What a nanobody meets on the rim of a phosphoribosyltransferase

The surface in question is a patch where short helices give way to loops. The helices offer small, flat residues with a few charged ones among them, and the loops carry a cluster of acids. The target is adenine phosphoribosyltransferase from Microbacterium, an enzyme that recycles adenine into AMP. The binder is a nanobody, a single antibody domain that reaches its target mostly through three loops, CDR1, CDR2 and CDR3. Structures and outcomes here are all computed, not measured, so real binding could turn out differently.

Target sequence: MDETPGIPETYTAQMGSQHVTLPVIPVSEDLSIALMMVIDQPVSVIETAGRELAAHFAGAAPDIVVAPATLGIPVAIEVTRALGLDDYVILQKTRKVHLGDALEAPVHAITSTSSASLLLDRARLDDIRGRRVLFVDDVISTGSSSGAALALLEQAGADIVGVGALLAEGDGWPDALASYADRLFALGRIPLFPR

Starting nanobody: EVQLVESGGGLVRAGGSLRLSCAASLRDPDYIVNLMGWFRQDPGKEREFVAAIVMANGYTSYPDSVKGRFTISKDNARNAVYLQMNNLKPEDTAVYYCAVRAGRRGKSGRGLYWGQGTQVTVSS

Here is the predicted structure of the unmutated complex.
């Protein structure tokens, strides 16, 4: 039995009907992750993933898809397309000139050394308030970022009917997202790689 | 803004087939239909998703309970969809509701519109 090998160079994840091979990279002295870079994936891979994620949530009849920048954007587009919707909302991670007086929630990401905020443009509140919102992202890890996003959306008056991701990472997210357990779905799972 | 006409329900023996139809009439010529589909409901239970099709690109969605037995198809010219239901089981008995997402071309926001329902009864 080999108990001493280093962290593998790649990890192949099941993602719905697809398998994706992900590089395993260090993110701290104690942790490596299987890195899902949605922006490096072929269009066909993200289109298929978005369609399969949308198929899971179609019965919840969402009115609008919301995702955080940046890697959530391709997911939001393909899920929106597959649900027959034509608009989506992106929560920003940095204040942009066009945002003005945005709603804000603090976030602590596992890959960040500083606090970040999620921002909802107040001009988009009418697209959220009282609407059936499907929140999506590329990867849900600890659930801290997703939890902050969902809290912001609920502050804005959203009816959260689903929480979706391409991949769920590790085991921390069920506690952080416990109040959404009955409407949470990921196409696949990836482990953390302790160093 | 959107009126729906459903048809094709009825009584059928287990293992049989039915075909449901739904057509959308749009009062506003600037409205387009983005998504059409079907939900079903027994009295006292929650509505259950059955099938949907995106009108622009033909993407379809089904829950596992009907996948492989039910097929949704579309006719964009008529803003119509059809649900072919094969190998019907007693548990498929329900009122089937057509559902449509539609809105104004080039604008955000889509309304969700429902038909009045058609009864499907599958005898064992």
């Amino acid at each position: 039995m080999d108990e001493t090998p280093g962290i593998p160079e790649t990890y192949t994840a099941q993602m719905g009907s697809q398998h994706v091979t992900l590089p395993v990279i260090p993110v701290s002295e104690d942790l490596s992750i299987a890195l899902m870079m949605v922006i490096d994936q072929p269009v066909s891979v993200i289109e298929t993933a978005g369609r399969e994620l949308a198929a899971h949530f179609a019965g919840a009849a969402p009115d609008i898809v919301v995702a955080p920048a940046t890697l959530g954007i391709p997911v939001a587009i393909e899920v929106t397309r597959a649900l027959g919707l034509d608009d989506y909302v992106i929560l920003q991670k940095t204040r942009k000139v066009h945002l003005g007086d945005a709603l804000e929630a603090p976030v602590h990401a596992i890959t960040s050394t500083s606090s970040a905020s999620l921002l909802l443009d107040r001009a988009r509140l009418d697209d959220i308030r009282g609407r059936r919102v499907l929140f999506v992202d590329d990867v849900i890890s600890t659930g801290s970022s997703s939890g902050a996003a969902l809290a912001l959306l609920e502050q804005a008056g959203a009816d959260i009917v689903g929480v979706g991701a391409l991949l769920a990472e590790g085991d921390g997210w069920p506690d952080a997202l416990a109040s959404y357990a009955d409407r949470l779905f990921a196409l696949g799972r990836i482990p953390l790689f302790p160093r | 803004e959107v009126q729906l006409v459903e048809s094709g329900g009825g009584l059928v023996r287990a293992g049989g087939s039915l075909r449901l139809s739904c057509a959308a009439s749009l009062r506003d010529p600037d409205y387009i239909v983005n998504l059409m589909g079907w939900f079903r409901q027994d009295p006292g239970k929650e509505r259950e998703f059955v099938a949907a099709i995106v009108m622009a690109n033909g993407y379809t969605s089904y829950p596992d309970s009907v996948k492989g037995r039910f097929t949704i198809s579309k006719d964009n010219a008529r803003n119509a969809v059809y649900l072919q239901m094969n190998n019907l089981k007693p548990e498929d008995t329900a009122v089937y509701y057509c559902a449509v997402r539609a809105g104004r071309r080039g604008k955000s926001g889509r309304g969700l519109y429902w038909g009045q329902g058609t009864q499907v009864t599958v005898s064992s």

Numbers simply count along each chain as shown, not by an antibody scheme. In the starting model, the binder's CDR2 lies over the target's helices: Y59 hydrogen-bonds to E47 and rests against R51 and A82, while S61 sits against A55. The binder's framework residues F39 and F49 cover the target's A58 and G59. Its CDR3 faces the acidic loops, where R101 forms a salt bridge with D63 and R110 forms one with D86. N34 in CDR1 and V54 in CDR2 both rest on the target's G84. Each trial below changes the running best, which at first is this starting design.

Trial 1 was R110H, in CDR3. The arginine had formed a salt bridge with the target's D86. Predicted affinity stayed about the same, so the running best did not change. H110 lost that bridge and made only light contact with the target's D63 and R131, while the binder's V54 picked up contact with L83 and N34 let go of G84. The bridge to D86 may have been worth little in this setting.

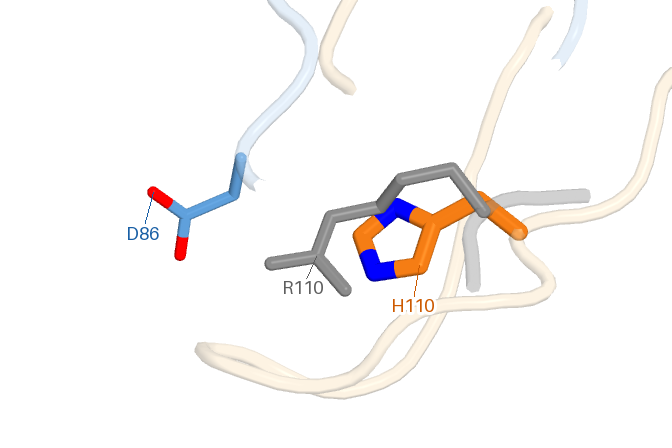
R110H beside the target's D86, with the old side chain in gray, the new one in orange and the target's residues in blue. Each close-up shows one of several predicted models, with close polar atoms joined by dashes; a bond that most other predictions lack is treated as absent in the text.

Trial 2 was R101D, also in CDR3. R101 had hydrogen-bonded through its side chain to the backbone of the target's A61 and P62, paired with D63 in a salt bridge, and rested on L85. The change decreased predicted affinity, and the arginine was kept. The model gave no trustworthy placement for D101, so its contacts can't be read. Like charges probably explain the loss, since an aspartate here would point a negative charge at the negative D63.

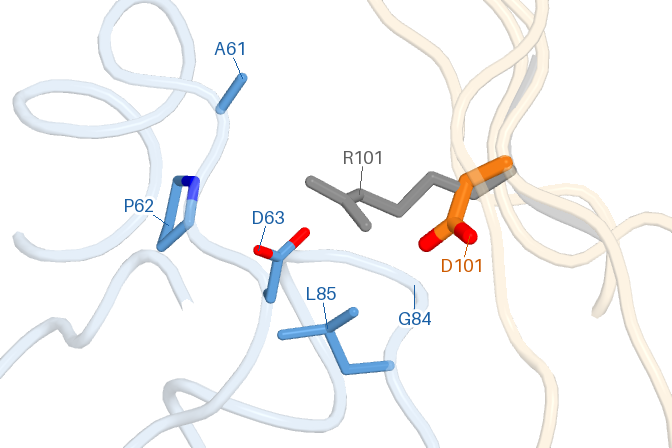
R101D laid onto the earlier design's pose, near the target's A61, P62, D63, G84 and L85.

Trial 3 was L35G, in CDR1. The leucine had made only slight contact with the target's L83. Predicted affinity was roughly unchanged, and the running best stood. G35 brushed G84 instead, and the backbone of the binder's G109 gained a hydrogen bond to D87. With so little contact to lose, a small effect is not surprising.

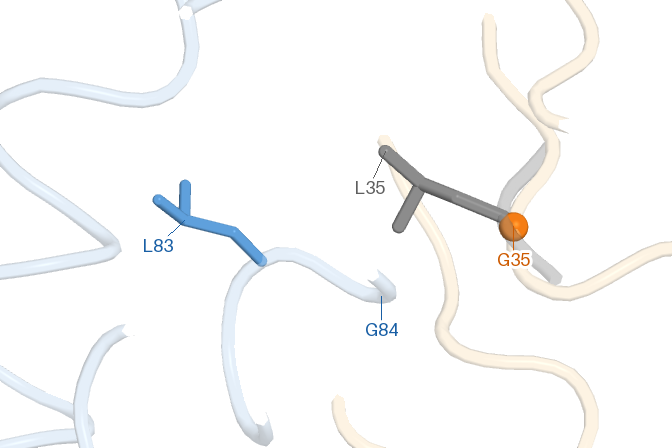
L35G near the target's L83 and G84.

Trial 4 was L35I, at the same CDR1 position and again replacing a leucine that only grazed L83. This time there was a large drop in predicted affinity, and L35 stayed. The variant had no reliable modelled placement. Isoleucine is as greasy as leucine and the same size, and the contacts do not explain why it should fare so much worse than glycine did.

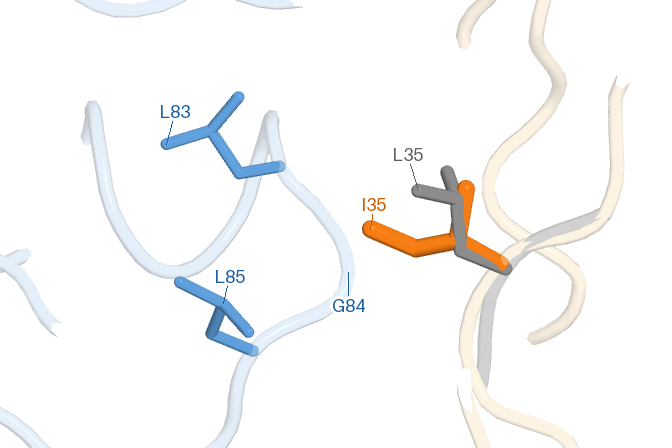
L35I laid onto the earlier design's pose, near the target's L83, G84 and L85.

Trial 5 joined two CDR2 changes, Y59K/S61W. Y59 had hydrogen-bonded to the target's E47 and rested on R51 and A82, while S61 had sat against A55. Predicted affinity fell heavily, and neither change was carried forward. No dependable pose came out for K59 or W61. Lysine would bring positive charge towards R51, and tryptophan is far bulkier than serine; from this trial alone, the two can't be told apart.

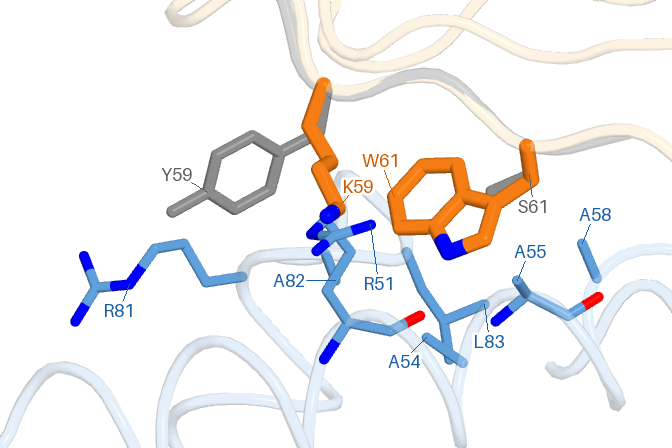
Y59K/S61W laid onto the earlier design's pose, near target residues including R51, A55, A58 and A82.

Trial 6 was S108M, in CDR3. The serine had rested on the target's D87. Predicted affinity increased, and S108M became part of the running best. M108 itself made only a light touch on D86. Around it, the binder's V54 gained contact with L83 and the backbone of G111 gained a hydrogen bond to D63. R110 gave up its salt bridge with D86 and moved near R131, another positive charge. The shifts are mixed, and they do not clearly account for the gain.

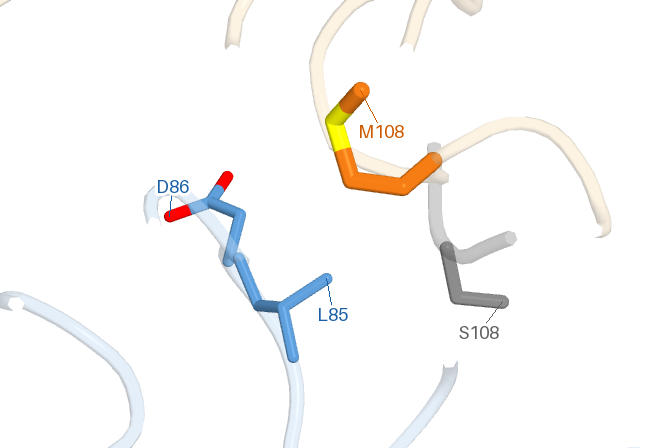
S108M near the target's L85 and D86, with the old binder laid onto the new pose.

Trial 7 was R110Y. In the new running best, R110 lay against the target's R131, positive beside positive. The change sharply decreased predicted affinity, so R110 was retained. Y110 could not be placed with confidence. Removing a like-charge clash might have been expected to help, so the contacts leave this loss unexplained.

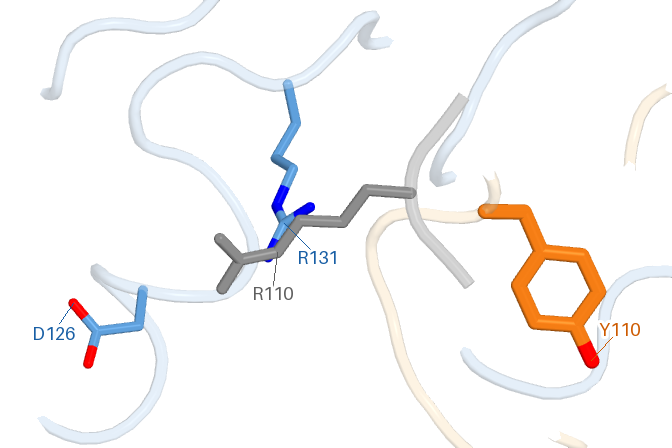
R110Y near the target's D126 and R131.

Trial 8 paired N34R in CDR1 with K107R in CDR3. N34 had rested on the target's G84 and hydrogen-bonded through its side chain to that residue's backbone. K107 had held a salt bridge with D127, with the positive R131 also close by. Predicted affinity went down, and both changes were dropped. R34 did form a salt bridge with D86, but R107 only grazed D127, and the binder's F39 lost its contact with G59. The weaker hold on D127 may have outweighed the new bridge, though the pair was not separated.

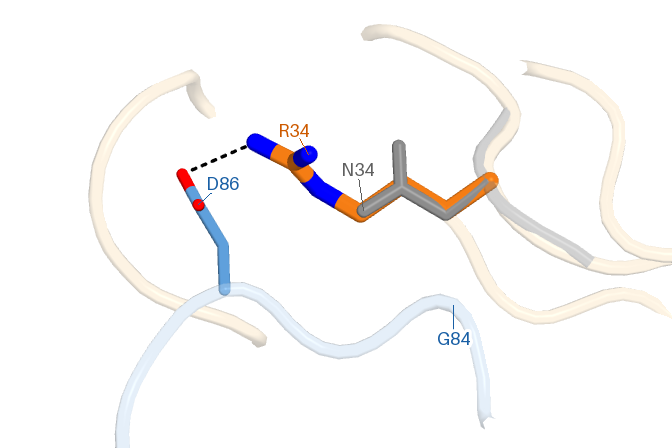
N34R near the target's G84 and D86.

Trial 9 was S61W alone, in CDR2, where the serine sat against the target's A55. The result was a steep decrease in predicted affinity, and the serine remained. W61 had no settled position in the model. Size is the likely trouble, as a large ring system has to go where a small side chain lay close to the helix. It also shows that W61 by itself could have sunk the earlier pair.

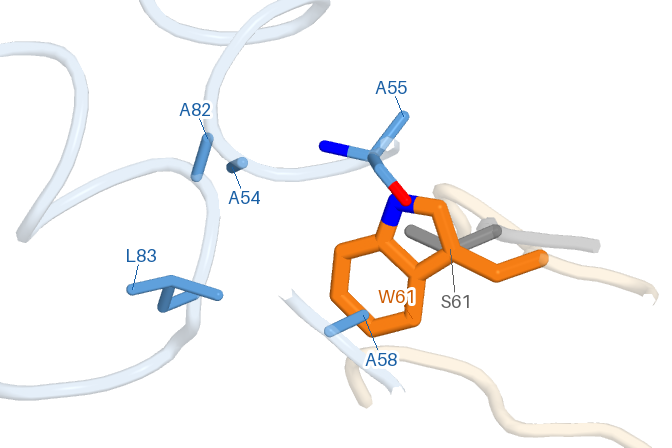
S61W near the target's A54, A55, A58, A82 and L83.

Trial 10 combined N34R with M108S, the second of which restored the serine of the starting design. N34 had been bonded to the backbone of the target's G84, and M108 had only brushed D86. Predicted affinity rose, and both changes were carried forward. R34 rested on D86 and formed a salt bridge with it. S108 rested on L85, and its side chain hydrogen-bonded to D87 and to the backbone of D86 and D87, while its own backbone also bonded to D87. A positive charge and a small polar group both suit this acidic loop, but the trial does not show how much each contributed.

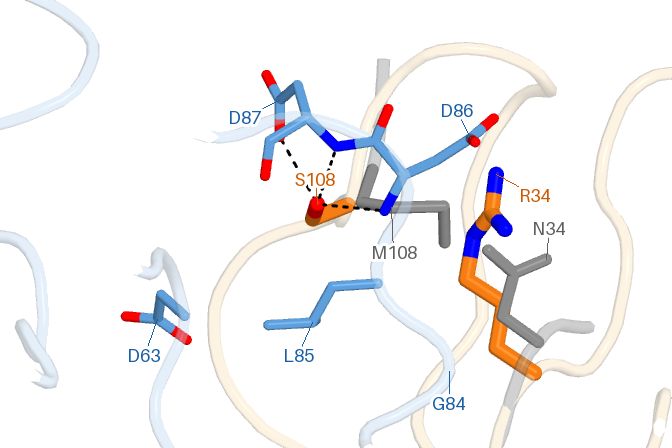
N34R/M108S near the target's D63, G84, L85, D86 and D87.

Trial 11 was Y59D, in CDR2. The tyrosine still hydrogen-bonded to the target's E47 and rested on R51 and A82. Predicted affinity dropped by a wide margin, and Y59 was kept. D59 held on to R51 but lost E47 and A82, while the binder's R34 gained contact with G84. The shorter, negative side chain probably covers less surface and sits poorly near the negative E47.

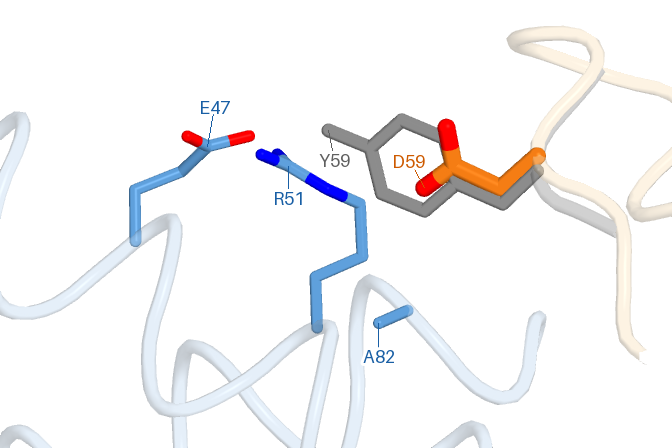
Y59D near the target's E47, R51 and A82.

Trial 12 was R34E, in CDR1, at the arginine that formed a salt bridge with the target's D86. It brought a large decrease in predicted affinity, and the arginine stayed. The model offered no firm pose for E34. The likely reason is charge: glutamate would set a negative group against the negative D86.

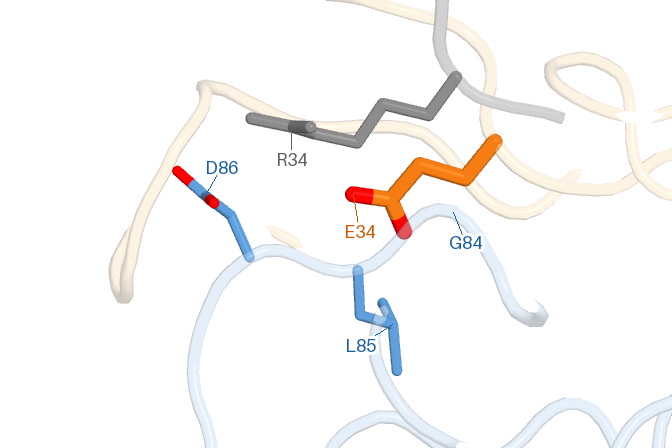
R34E near the target's G84, L85 and D86.

Trial 13 joined R110P and L112N, both in CDR3. R110 had lain against the target's R131 despite the shared positive charge, and L112 had rested on A61. Predicted affinity fell a long way, and both changes were discarded. Neither new residue had a credible placement. Proline stiffens a loop, and asparagine swaps a greasy side chain for a polar one; either might be to blame, and nothing here separates them.

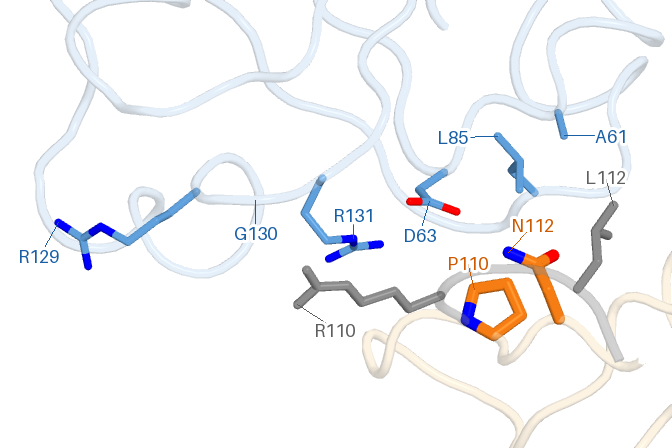
R110P/L112N laid onto the earlier design's pose, near target residues including A61, D63, L85 and R131.

Trial 14 was G109K, in CDR3. The glycine had touched the target's D63 and R131 only lightly. Predicted affinity was much lower with the change, and the glycine held its place. K109 had no clear position in the model. Glycine has no side chain, so the long lysine may simply lack room.

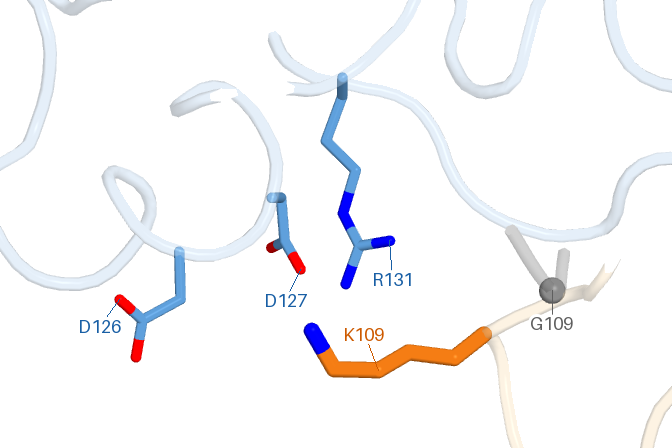
G109K near the target's D126, D127 and R131.

Trial 15 was Y59E, returning to the CDR2 tyrosine that bonded to the target's E47 and rested on R51 and A82. Predicted affinity decreased, though less severely than with aspartate, and Y59 was kept again. E59 formed a salt bridge with R51 but lost its contacts with E47 and A82. The new bridge evidently did not make up for the lost tyrosine in the model, perhaps because the ring covers more surface.

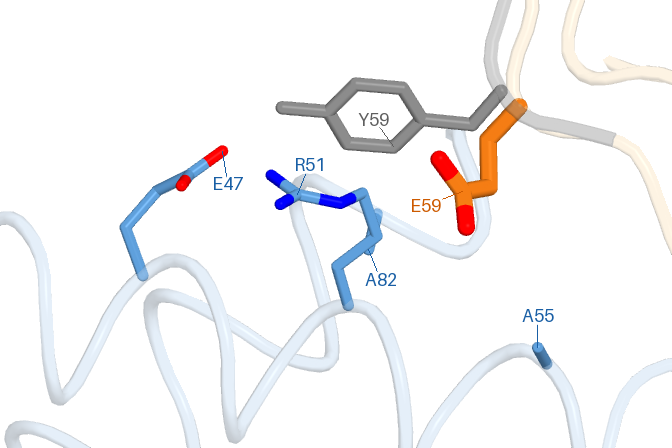
Y59E near the target's E47, R51, A55 and A82.

Trial 16 was R105Y, in CDR3. The arginine had made slight contact with the target's D86. The change increased predicted affinity and joined the running best. Y105 also touched D86 only slightly, so the listed contacts do not show where the gain came from.

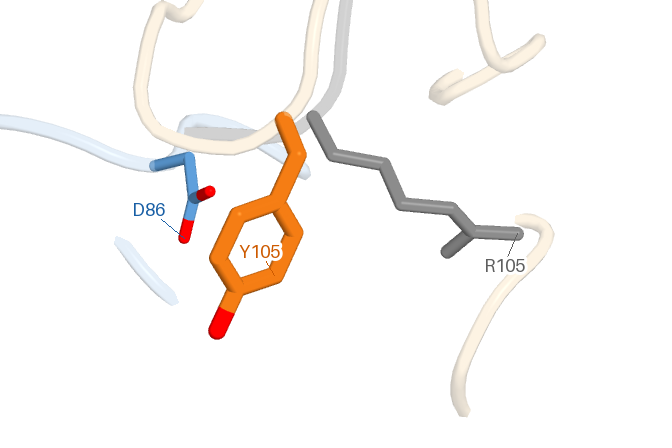
R105Y near the target's D86.

Trial 17 was Y31L, in CDR1. The tyrosine had no steady contact with the target. Predicted affinity went up again, and the leucine was carried forward. L31 made no steady contact either, though the backbone of the binder's S108 gained a hydrogen bond to D87. How a change at position 31 would lead to that is not visible in the contacts.

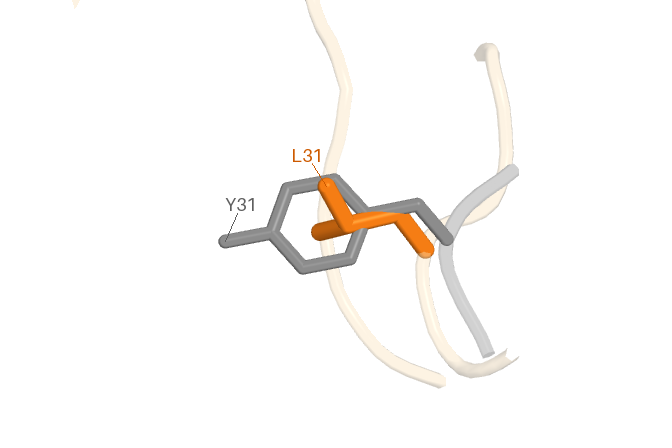
Y31L on the binder, with no target residue close enough to be drawn.

Trial 18 was R34Y, in CDR1, at the arginine bridged to the target's D86. Predicted affinity decreased greatly, and R34 remained. Y34 could not be positioned reliably. Tyrosine carries no positive charge to pair with D86, which probably accounts for much of the loss.

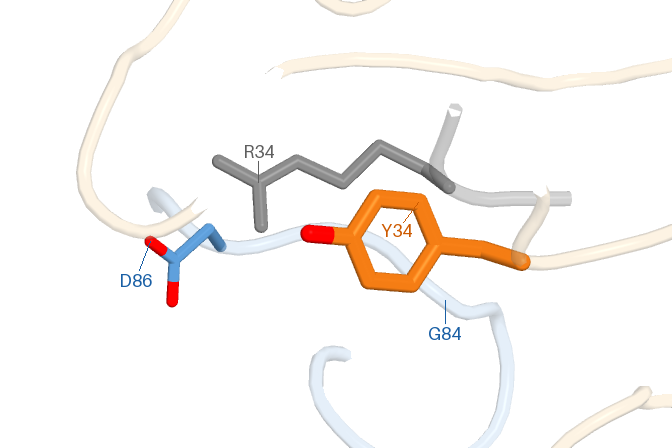
R34Y near the target's G84 and D86.

The overall best is therefore the design from trial 17. It differs from the start by Y31L, N34R and R105Y, with serine back at 108, and its predicted affinity is far higher than the starting design's. The model is confident of its interface.

Final nanobody: EVQLVESGGGLVRAGGSLRLSCAASLRDPDLIVRLMGWFRQDPGKEREFVAAIVMANGYTSYPDSVKGRFTISKDNARNAVYLQMNNLKPEDTAVYYCAVRAGRYGKSGRGLYWGQGTQVTVSS

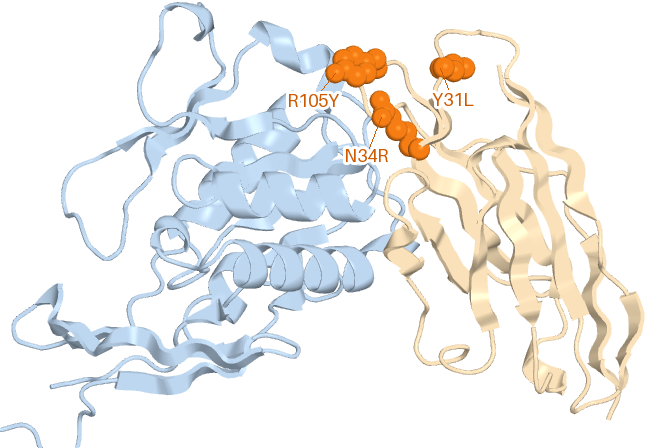
The whole final complex, with the target in pale blue, the binder in pale orange and the side chains that differ from the start as orange spheres.

For this target, the predictions favor a binder that meets the acidic loops with positive charge and the helices with a snug, mostly uncharged surface. On the binder, R101 answers the target's D63, R34 answers D86, and K107 pairs with D87 and D127. Swapping R101 or R34 for an acid lowered predicted affinity, and tyrosine at 34 did too. Arginine was never tried alone against the original asparagine, however, so its own share of the gain is open. Lysine at 107 was changed only alongside position 34, which leaves its case weaker still.

On the helix side, position 59 favors tyrosine, which reaches E47, R51 and A82 together. Both acids did worse there, and lysine was tried only alongside W61. Position 61 favors a small residue against A55, and tryptophan is one to avoid. Position 109 favors glycine over lysine. Serine at 108 bonds well to the D86 and D87 loop, but methionine also did well in an earlier background, so that choice is not settled.

Some positions call for caution. R110 sits beside the like-charged R131, yet tyrosine did far worse there, and histidine was merely neutral in the starting design. L112, resting on A61, was changed only together with R110. At 35, glycine was tolerated and isoleucine was not. The gains from L31 and Y105 came with little or no direct contact, so they are better read as results to test than as rules to copy.